Designing a nanobody against a rhodanese domain-containing protein from Bacillota

Target sequence: MNTISIYELKKISSPIIIDIRDNYSYSISHVKNAINIPYYNLLNNYSHYLNKNKRYYLYCEEGKQSLEISKRLNAFGYDTLSITGGFISFK

Starting nanobody, numbered sequentially along the chain: QVQLVETGGGLVQAGGSLRLSCAASGRTSSIYSMAWFRQAPGTEREFVALIAGDGYINYADSVKGRFVISRDNDKNMAYLQMNSLKSEDTAIYYCGAGDENNEFVTTNRGDVDYWGQGTQVTVSS

This is the structural model for those sequences.
Amino acid sequence: MNTISIYELKKISSPIIIDIRDNYSYSISHVKNAINIPYYNLLNNYSHYLNKNKRYYLYCEEGKQSLEISKRLNAFGYDTLSITGGFISFK
Amino acid sequence: QVQLVETGGGLVQAGGSLRLSCAASGRTSSIYSMAWFRQAPGTEREFVALIAGDGYINYADSVKGRFVISRDNDKNMAYLQMNSLKSEDTAIYYCGAGDENNEFVTTNRGDVDYWGQGTQVTVSS
Repeated sequence: MNTISIYELKKISSPIIIDIRDNYSYSISHVKNAINIPYYNLLNNYSHYLNKNKRYYLYCEEGKQSLEISKRLNAFGYDTLSITGGFISFK
Repeated sequence: QVQLVETGGGLVQAGGSLRLSCAASGRTSSIYSMAWFRQAPGTEREFVALIAGDGYINYADSVKGRFVISRDNDKNMAYLQMNSLKSEDTAIYYCGAGDENNEFVTTNRGDVDYWGQGTQVTVSS
């Protein structure tokens, strides 16, 4: 599975959350404790940001881009899940 | 359950500096983020600077390089060092705070959980 709902995410202790939106969107409002790694930075440099021994929860604005990149990263042996519905669904 | 009180406002000449302080009292352990906003006559309250519990800091473009936000969690204080002041910085400055139960770190004034009463800053030419 490459997705997680917000309800299931809230049951996880200290999840590592990555906001893959651009810096401007992150600066306006972001999920508490989320780390900003914009989509293209993550796509081009994931080995510098991610550890294969950790689980990461990714979100974009609406959930489509984070699902796409999560599938790619997991094909490379990373452990990632896309947050269904993206940032909009937290509201 | 949280009270915020701003101090340090006043009259200053353009090019000068001021340091604002925001003292928090009450259930201060519930404060995750602290922020400064400002409001000039005839305008809406606008974001100035934010410092969050995880160390994230953000500034409005209009103050980047001139203003520095900091906090002292042991004293429940936030500070705004304002340098190179301009007449357009004249406003009432408000301290704001975000509760730890708020899911967001935000520059949107409508999502701020606690407000202070404000302190006037006037920059003369």

All structures and binding outcomes described here are computer predictions rather than measurements.

Mutant 1. Glu103→Gly/Phe104→Ala, in CDR3, is predicted to be strongly deleterious relative to the starting design, our initial reference. In the reference, Glu103 forms a salt bridge with target Lys10 and pairs its backbone with target Lys32, while Phe104 rests against the target's Val31, Phe87, Phe90 and Lys91. The mutant has no reliable bound pose, plausibly because it strips away both a charge pair and a large nonpolar surface.

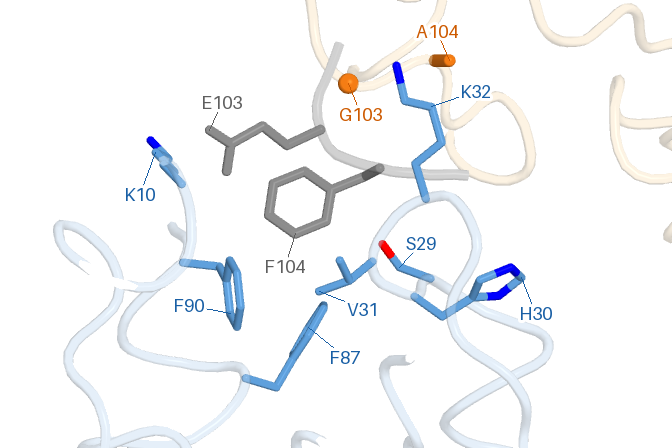
Glu103→Gly/Phe104→Ala overlaid on the reference pose near target Lys10, Phe87 and Phe90, with old side chains gray, new ones orange and target residues blue. Throughout, dashed lines are the polar contacts of just the one model drawn; the text counts only contacts that most of the models share.

Mutant 2. Phe104→Tyr/Val105→Leu is also predicted to be strongly deleterious. Val105 of the reference lies against His30, on a target strand, and the two backbones hydrogen-bond. Both swaps add bulk and may crowd this close approach, but with no dependable pose we cannot tell which is responsible.

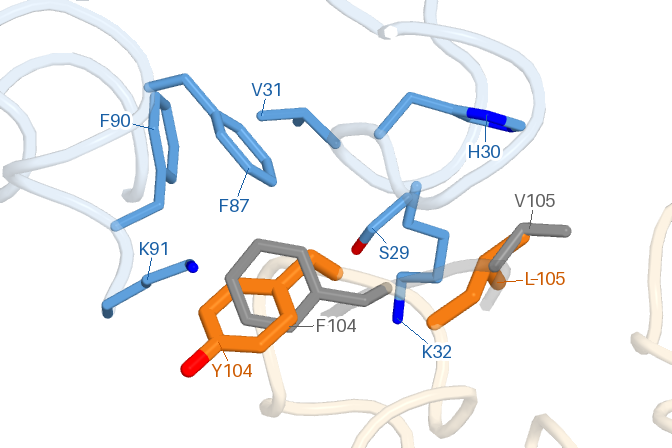
Phe104→Tyr/Val105→Leu beside target His30, Val31, Phe87 and Phe90.

Mutant 3. For Asn101→Arg/Asn102→His/Thr107→Asn, all in CDR3, the predicted effect is severely deleterious. The two original asparagines only graze target Lys32, whereas Thr107 both packs against target Ile28 and hydrogen-bonds to its backbone. No convincing complex forms. Asparagine may be too polar a partner for Ile28, and arginine could be repelled by Lys32.

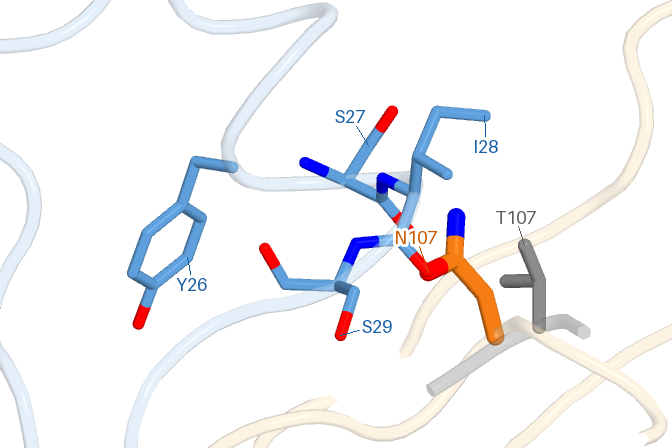
Thr107→Asn overlaid on the reference pose, near target Ile28 and Ser29.

Mutant 4. The CDR2 pair Asp54→Glu/Asn58→His is predicted to be deleterious. Asp54 only brushes target Asn33; the longer glutamate packs against it and reaches target His30 with a hydrogen bond. Meanwhile, His58 touches target Ser27 but lacks the hydrogen bond that Asn58 makes to its backbone. That loss may outweigh the gain, so a new contact alone is no proof of progress.

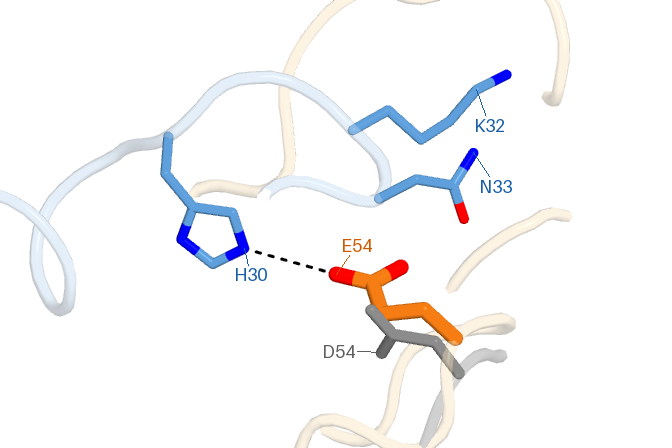
Asp54→Glu with target His30, Lys32 and Asn33.

Mutant 5. Phe104→Lys/Thr107→Ile is predicted to be beneficial and becomes the reference. Lys104 gives up contact with target Val31 but still packs against Phe87, Phe90 and Lys91, and adds a hydrogen bond to the Phe90 backbone. Lysine can do both jobs because it has a hydrocarbon stem and a polar tip. Ile107 loses threonine's side-chain hydrogen bond but keeps the backbone pairing with target Ile28, offering it a nonpolar neighbor. Binder Glu103 also gains packing and a hydrogen bond with target Lys91. The two swaps share the credit.

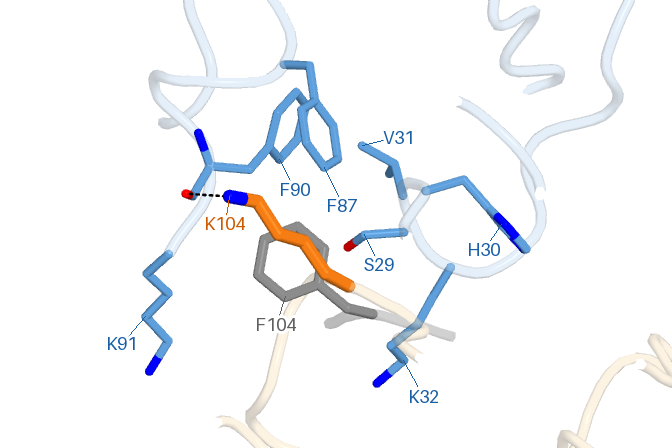
Phe104→Lys with target Val31, Phe87, Phe90 and Lys91.

Mutant 6. Glu103→Asp/Arg109→Ala, both in CDR3, is predicted to be highly deleterious. The nanobody shifts position: Asp103 lacks glutamate's contacts with target Lys10, Lys32, Phe90 and Lys91, and merely skims target Asn51. Binder Lys104 loses its packing against Lys91 too. Neither residue at 109 touches the target consistently, so the contacts do not reveal what triggers the move.

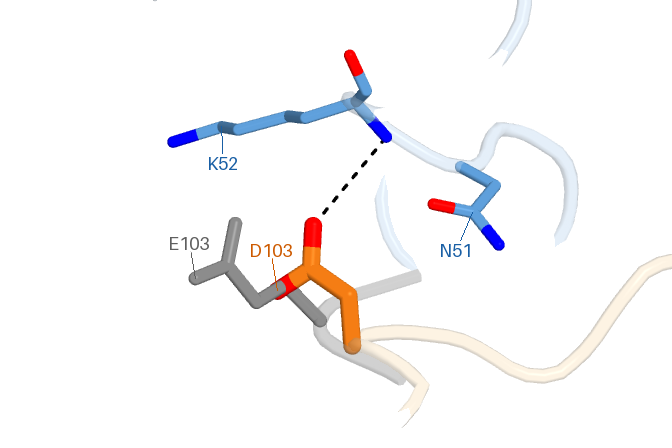
Glu103→Asp near target Asn51 and Lys52, with the reference binder overlaid on the new pose.

Mutant 7. The prediction for Tyr32→Phe/Tyr56→Phe/Asn101→Ile is strongly deleterious. In the reference, CDR1's Tyr32 lies against target Lys32 and hydrogen-bonds to Asn33, CDR2's Tyr56 packs against target Tyr26 and His30, and Asn101 has a backbone hydrogen bond to target Lys91. Each swap removes a polar group, which may matter on this fairly polar surface, but the mutant yields no trustworthy pose to inspect.

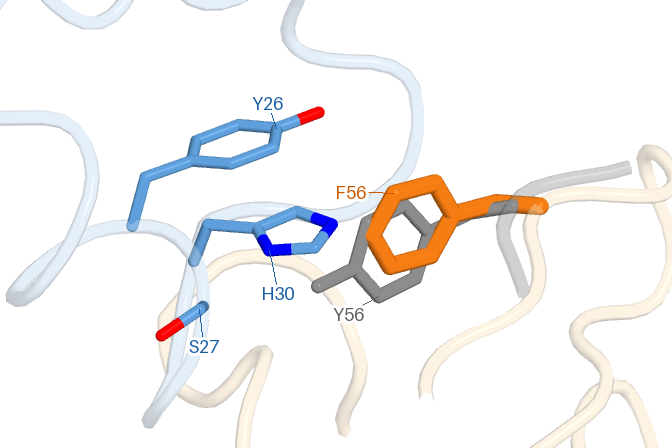
Tyr56→Phe overlaid on the reference pose, beside target Tyr26, Ser27 and His30.

Mutant 8. Asn58→Lys/Ile107→Tyr is predicted to be severely deleterious. The original residues meet adjacent helical positions of the target, Asn58 bonding to the Ser27 backbone and Ile107 sitting against Ile28. The mutant cannot be placed with confidence. A long lysine may miss the short hydrogen bond, and a tyrosine ring may not fit where a compact, branched side chain does.

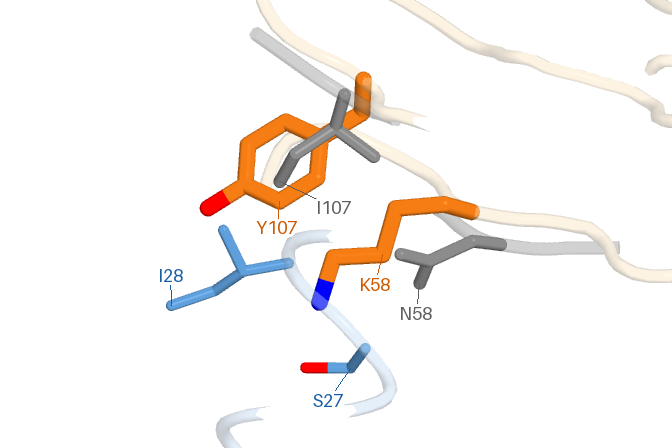
Asn58→Lys/Ile107→Tyr beside target Ser27 and Ile28.

Mutant 9. A strongly deleterious effect is predicted for Tyr56→Leu/Lys104→Asn, and no binding mode is clearly defined. Leucine removes the ring that meets target Tyr26 and His30. Asparagine can donate hydrogen bonds, but probably lacks the length and nonpolar surface with which lysine covers target Phe87 and Phe90.

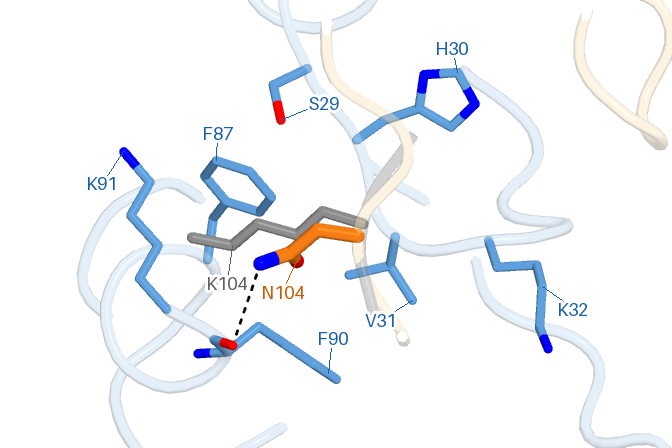
Lys104→Asn near target Phe87, Phe90 and Lys91.

Mutant 10. Glu103→Asp/Asn108→Arg/Arg109→Ala is predicted to be beneficial, and all three swaps enter the reference. Asp103 retains the salt bridge to target Lys10 and the backbone pairing with Lys32, and now pairs with the Lys91 backbone as well. Arg108 packs against target Ile28, which asparagine scarcely reaches, while Ala109 makes no lasting contact. This design differs from mutant 6 only by Asn108→Arg, so that swap accounts for the rescue, perhaps because arginine's long stem steadies CDR3 against Ile28. Whether the other two swaps help remains unknown.

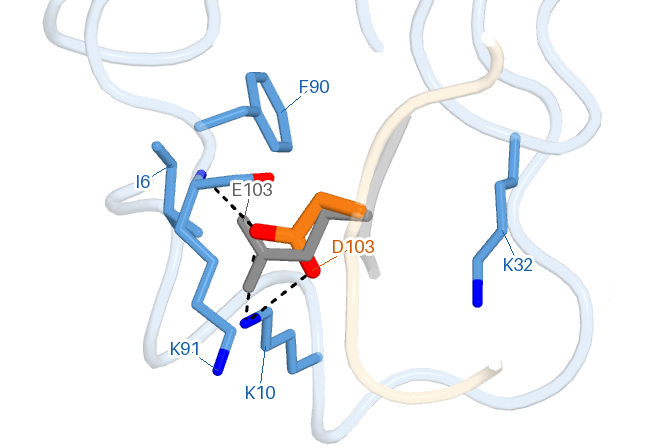
Glu103→Asp with target Lys10, Lys32, Phe90 and Lys91.

Mutant 11. Glu100→Asn/Asp103→Ser is predicted to be highly deleterious. Glu100, in CDR3, hydrogen-bonds to target Lys32 through its backbone, which asparagine could in principle also do, but serine cannot replace Asp103's salt bridge to target Lys10. No credible pose emerges. Removing two negative charges beside a cluster of target lysines is a likely cause.

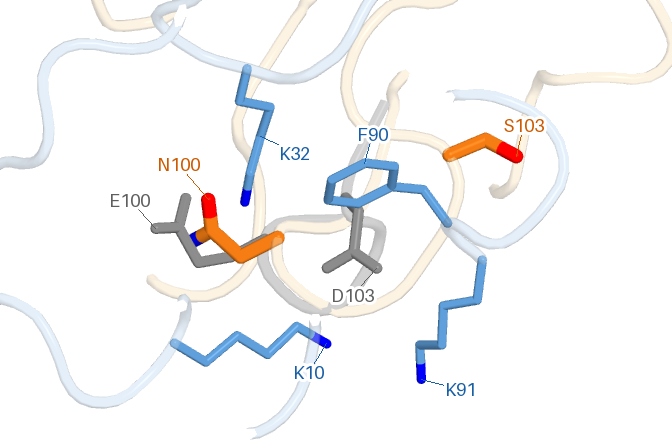
Glu100→Asn/Asp103→Ser overlaid on the reference pose, near target Lys10, Lys32 and Lys91.

Mutant 12. With Tyr32→His/Tyr56→Arg, the predicted result is strongly deleterious. The reference tyrosines pack against the target, the first on Lys32 and the second on Tyr26 and His30. The mutant's placement is too uncertain to show new contacts. Arginine may be a poor substitute for the ring at 56, and it brings positive charge toward a lysine-bearing surface.

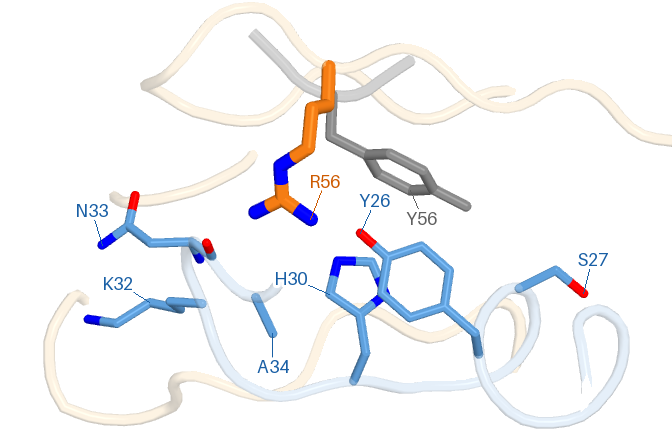
Tyr56→Arg overlaid on the reference pose, near target Tyr26, His30 and Lys32.

Mutant 13. Tyr32→Asp/Thr106→Ser is predicted to be beneficial and takes over as the reference. Asp32 still packs against target Lys32, so an aromatic ring is not required here; its negative charge may suit the lysine, although no salt bridge appears. In CDR3, Thr106 has only glancing contact with target Ile28 and Ser29 by this stage, whereas the smaller serine settles against Ser29. Binder Asp99 also gains a backbone hydrogen bond to target Lys32. Either swap, or both, could drive the improvement.

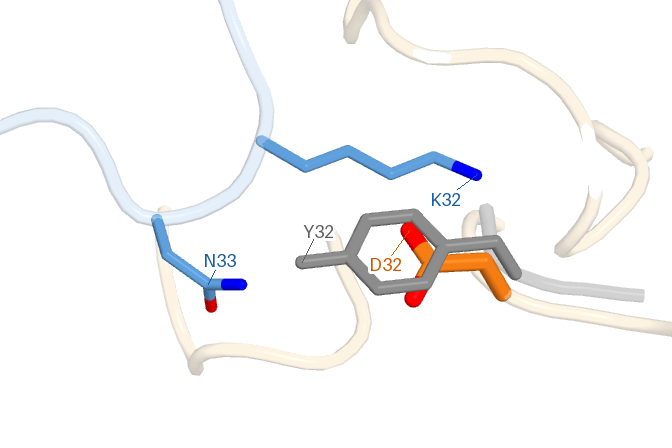
Tyr32→Asp with target Lys32 and Asn33.

Mutant 14. Tyr56→Leu/Asn101→Asp is predicted to be deleterious. Leu56 loses target Tyr26 and hardly reaches His30, while Asp101 stays at the fringe of target Lys32, just as asparagine does. The lost ring packing is the more evident explanation, since the added negative charge finds no close partner.

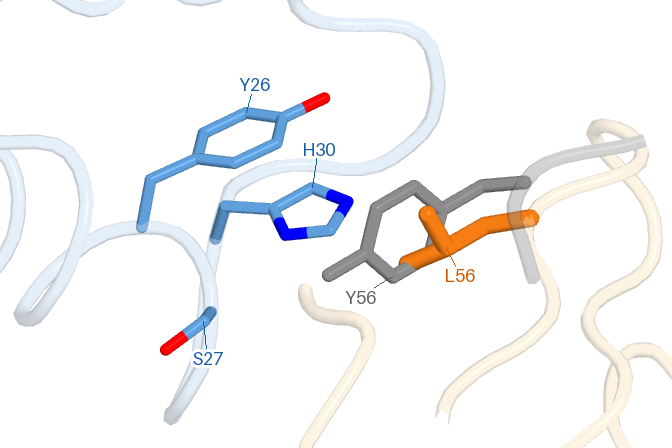
Tyr56→Leu with target Tyr26, Ser27 and His30.

Mutant 15. Asn101→Gly/Arg108→Asn is predicted to be severely deleterious, leaving no well-defined complex. Asn101 has little contact with the target, though glycine could loosen the loop. The other swap removes the arginine that lies against target Ile28. This echoes mutant 6, which also combines Asn108 with Asp103 and Ala109.

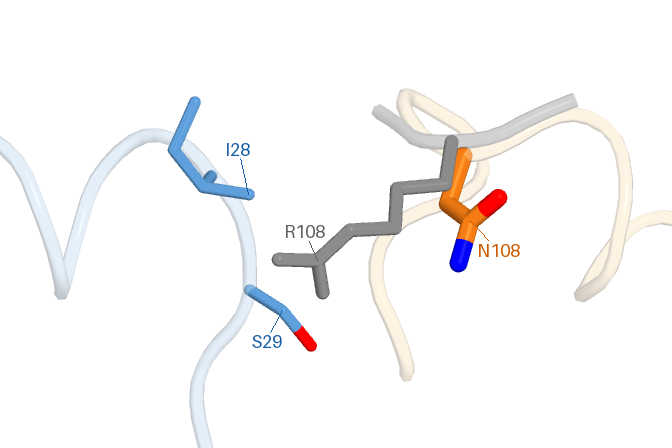
Arg108→Asn overlaid on the reference pose, beside target Ile28 and Ser29.

Mutant 16. For Asp103→Gly/Arg108→Lys, the prediction is deleterious. Lys108 preserves the packing against target Ile28. Gly103 keeps its backbone pairing with target Lys32 but loses the Lys10 salt bridge and the contacts with Phe90 and Lys91. Binder Asp99, Glu100 and Asn102 also lose their backbone hydrogen bonds to Lys32, suggesting that the acid at 103 helps organize the surrounding loop.

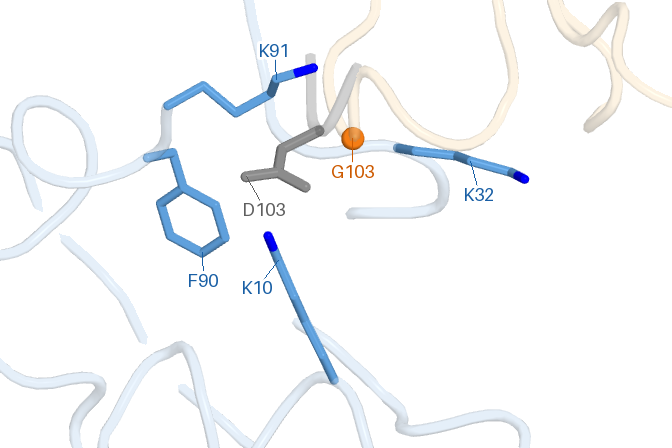
Asp103→Gly with target Lys10, Lys32, Phe90 and Lys91.

Mutant 17. Tyr56→Phe/Ser106→Thr is predicted to be strongly deleterious. Phe56 still packs against target Tyr26 and His30 and even adds Ser27, while Thr106 returns to skimming target Ile28 and Ser29. The missing tyrosine hydroxyl or the looser fit at Ser29 may contribute, but earlier references tolerate Thr106, and these small contact changes do not explain so large a drop.

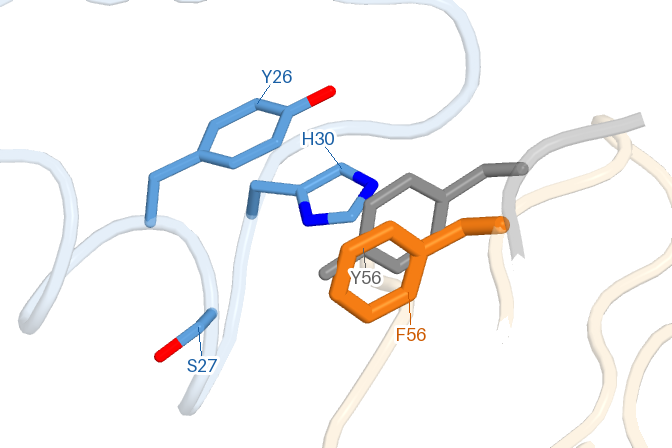
Tyr56→Phe beside target Tyr26, Ser27 and His30.

Mutant 18. Asp54→Arg/Lys104→Arg is predicted to be deleterious. Arg54 still touches target Asn33 but lacks the hydrogen bond that Asp54 now makes to its backbone. Arg104 keeps the packing on target Phe87 and the bond to the Phe90 backbone, yet no longer packs against His30, Phe90 or Lys91. Its broad, flat tip may fit less well than lysine's, despite having the same charge.

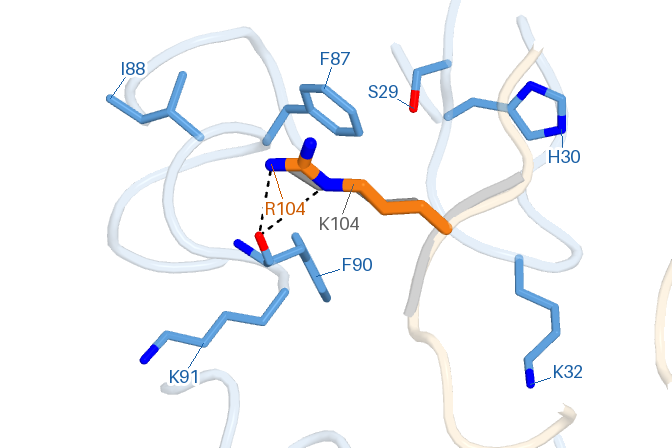
Lys104→Arg with target His30, Phe87, Phe90 and Lys91.

The best design is mutant 13, which is predicted to be a large improvement on the start and has a confidently modelled interface. It carries Tyr32→Asp/Glu103→Asp/Phe104→Lys/Thr106→Ser/Thr107→Ile/Asn108→Arg/Arg109→Ala.

Final sequence: QVQLVETGGGLVQAGGSLRLSCAASGRTSSIDSMAWFRQAPGTEREFVALIAGDGYINYADSVKGRFVISRDNDKNMAYLQMNSLKSEDTAIYYCGAGDENNDKVSIRAGDVDYWGQGTQVTVSS

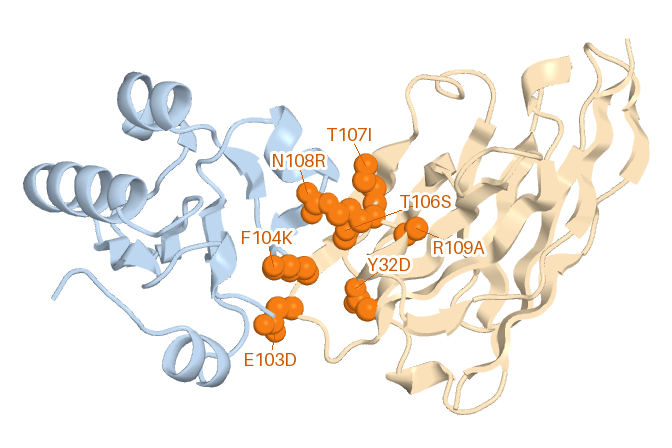
The whole final complex, with the target pale blue, the binder pale orange and side chains that differ from the start shown as orange spheres.

The predictions favor a CDR3 that runs along the target from Ile28 to Lys32, pairing backbones through binder positions 103, 105 and 107. At 103 they favor an acidic side chain facing target Lys10, and at 104 a lysine, which can both cover the target's Phe87 and Phe90 and bond to its backbone. Valine at 105 lies against target His30, and a small serine at 106 fits against Ser29. Target Ile28 is best served by a compact nonpolar residue at 107 and a long side chain at 108, where arginine has the clearest support of any single swap.

Outside CDR3, the favored design has aspartate at 32 next to target Lys32, and short polar residues, Asp54 and Asn58, bonding to the target backbone at Asn33 and Ser27. It keeps Tyr56 against target Tyr26 and His30; every mutant that replaces this tyrosine is predicted to fare worse.

The predictions argue against removing the acid at 103, placing a short side chain, tyrosine or arginine at 104, putting asparagine or tyrosine at 107, lengthening 54 or 58, and combining Asn108 with Asp103 and Ala109. Because every mutant carries several swaps, most of these preferences are inferences about combinations, and each may depend on its neighbors.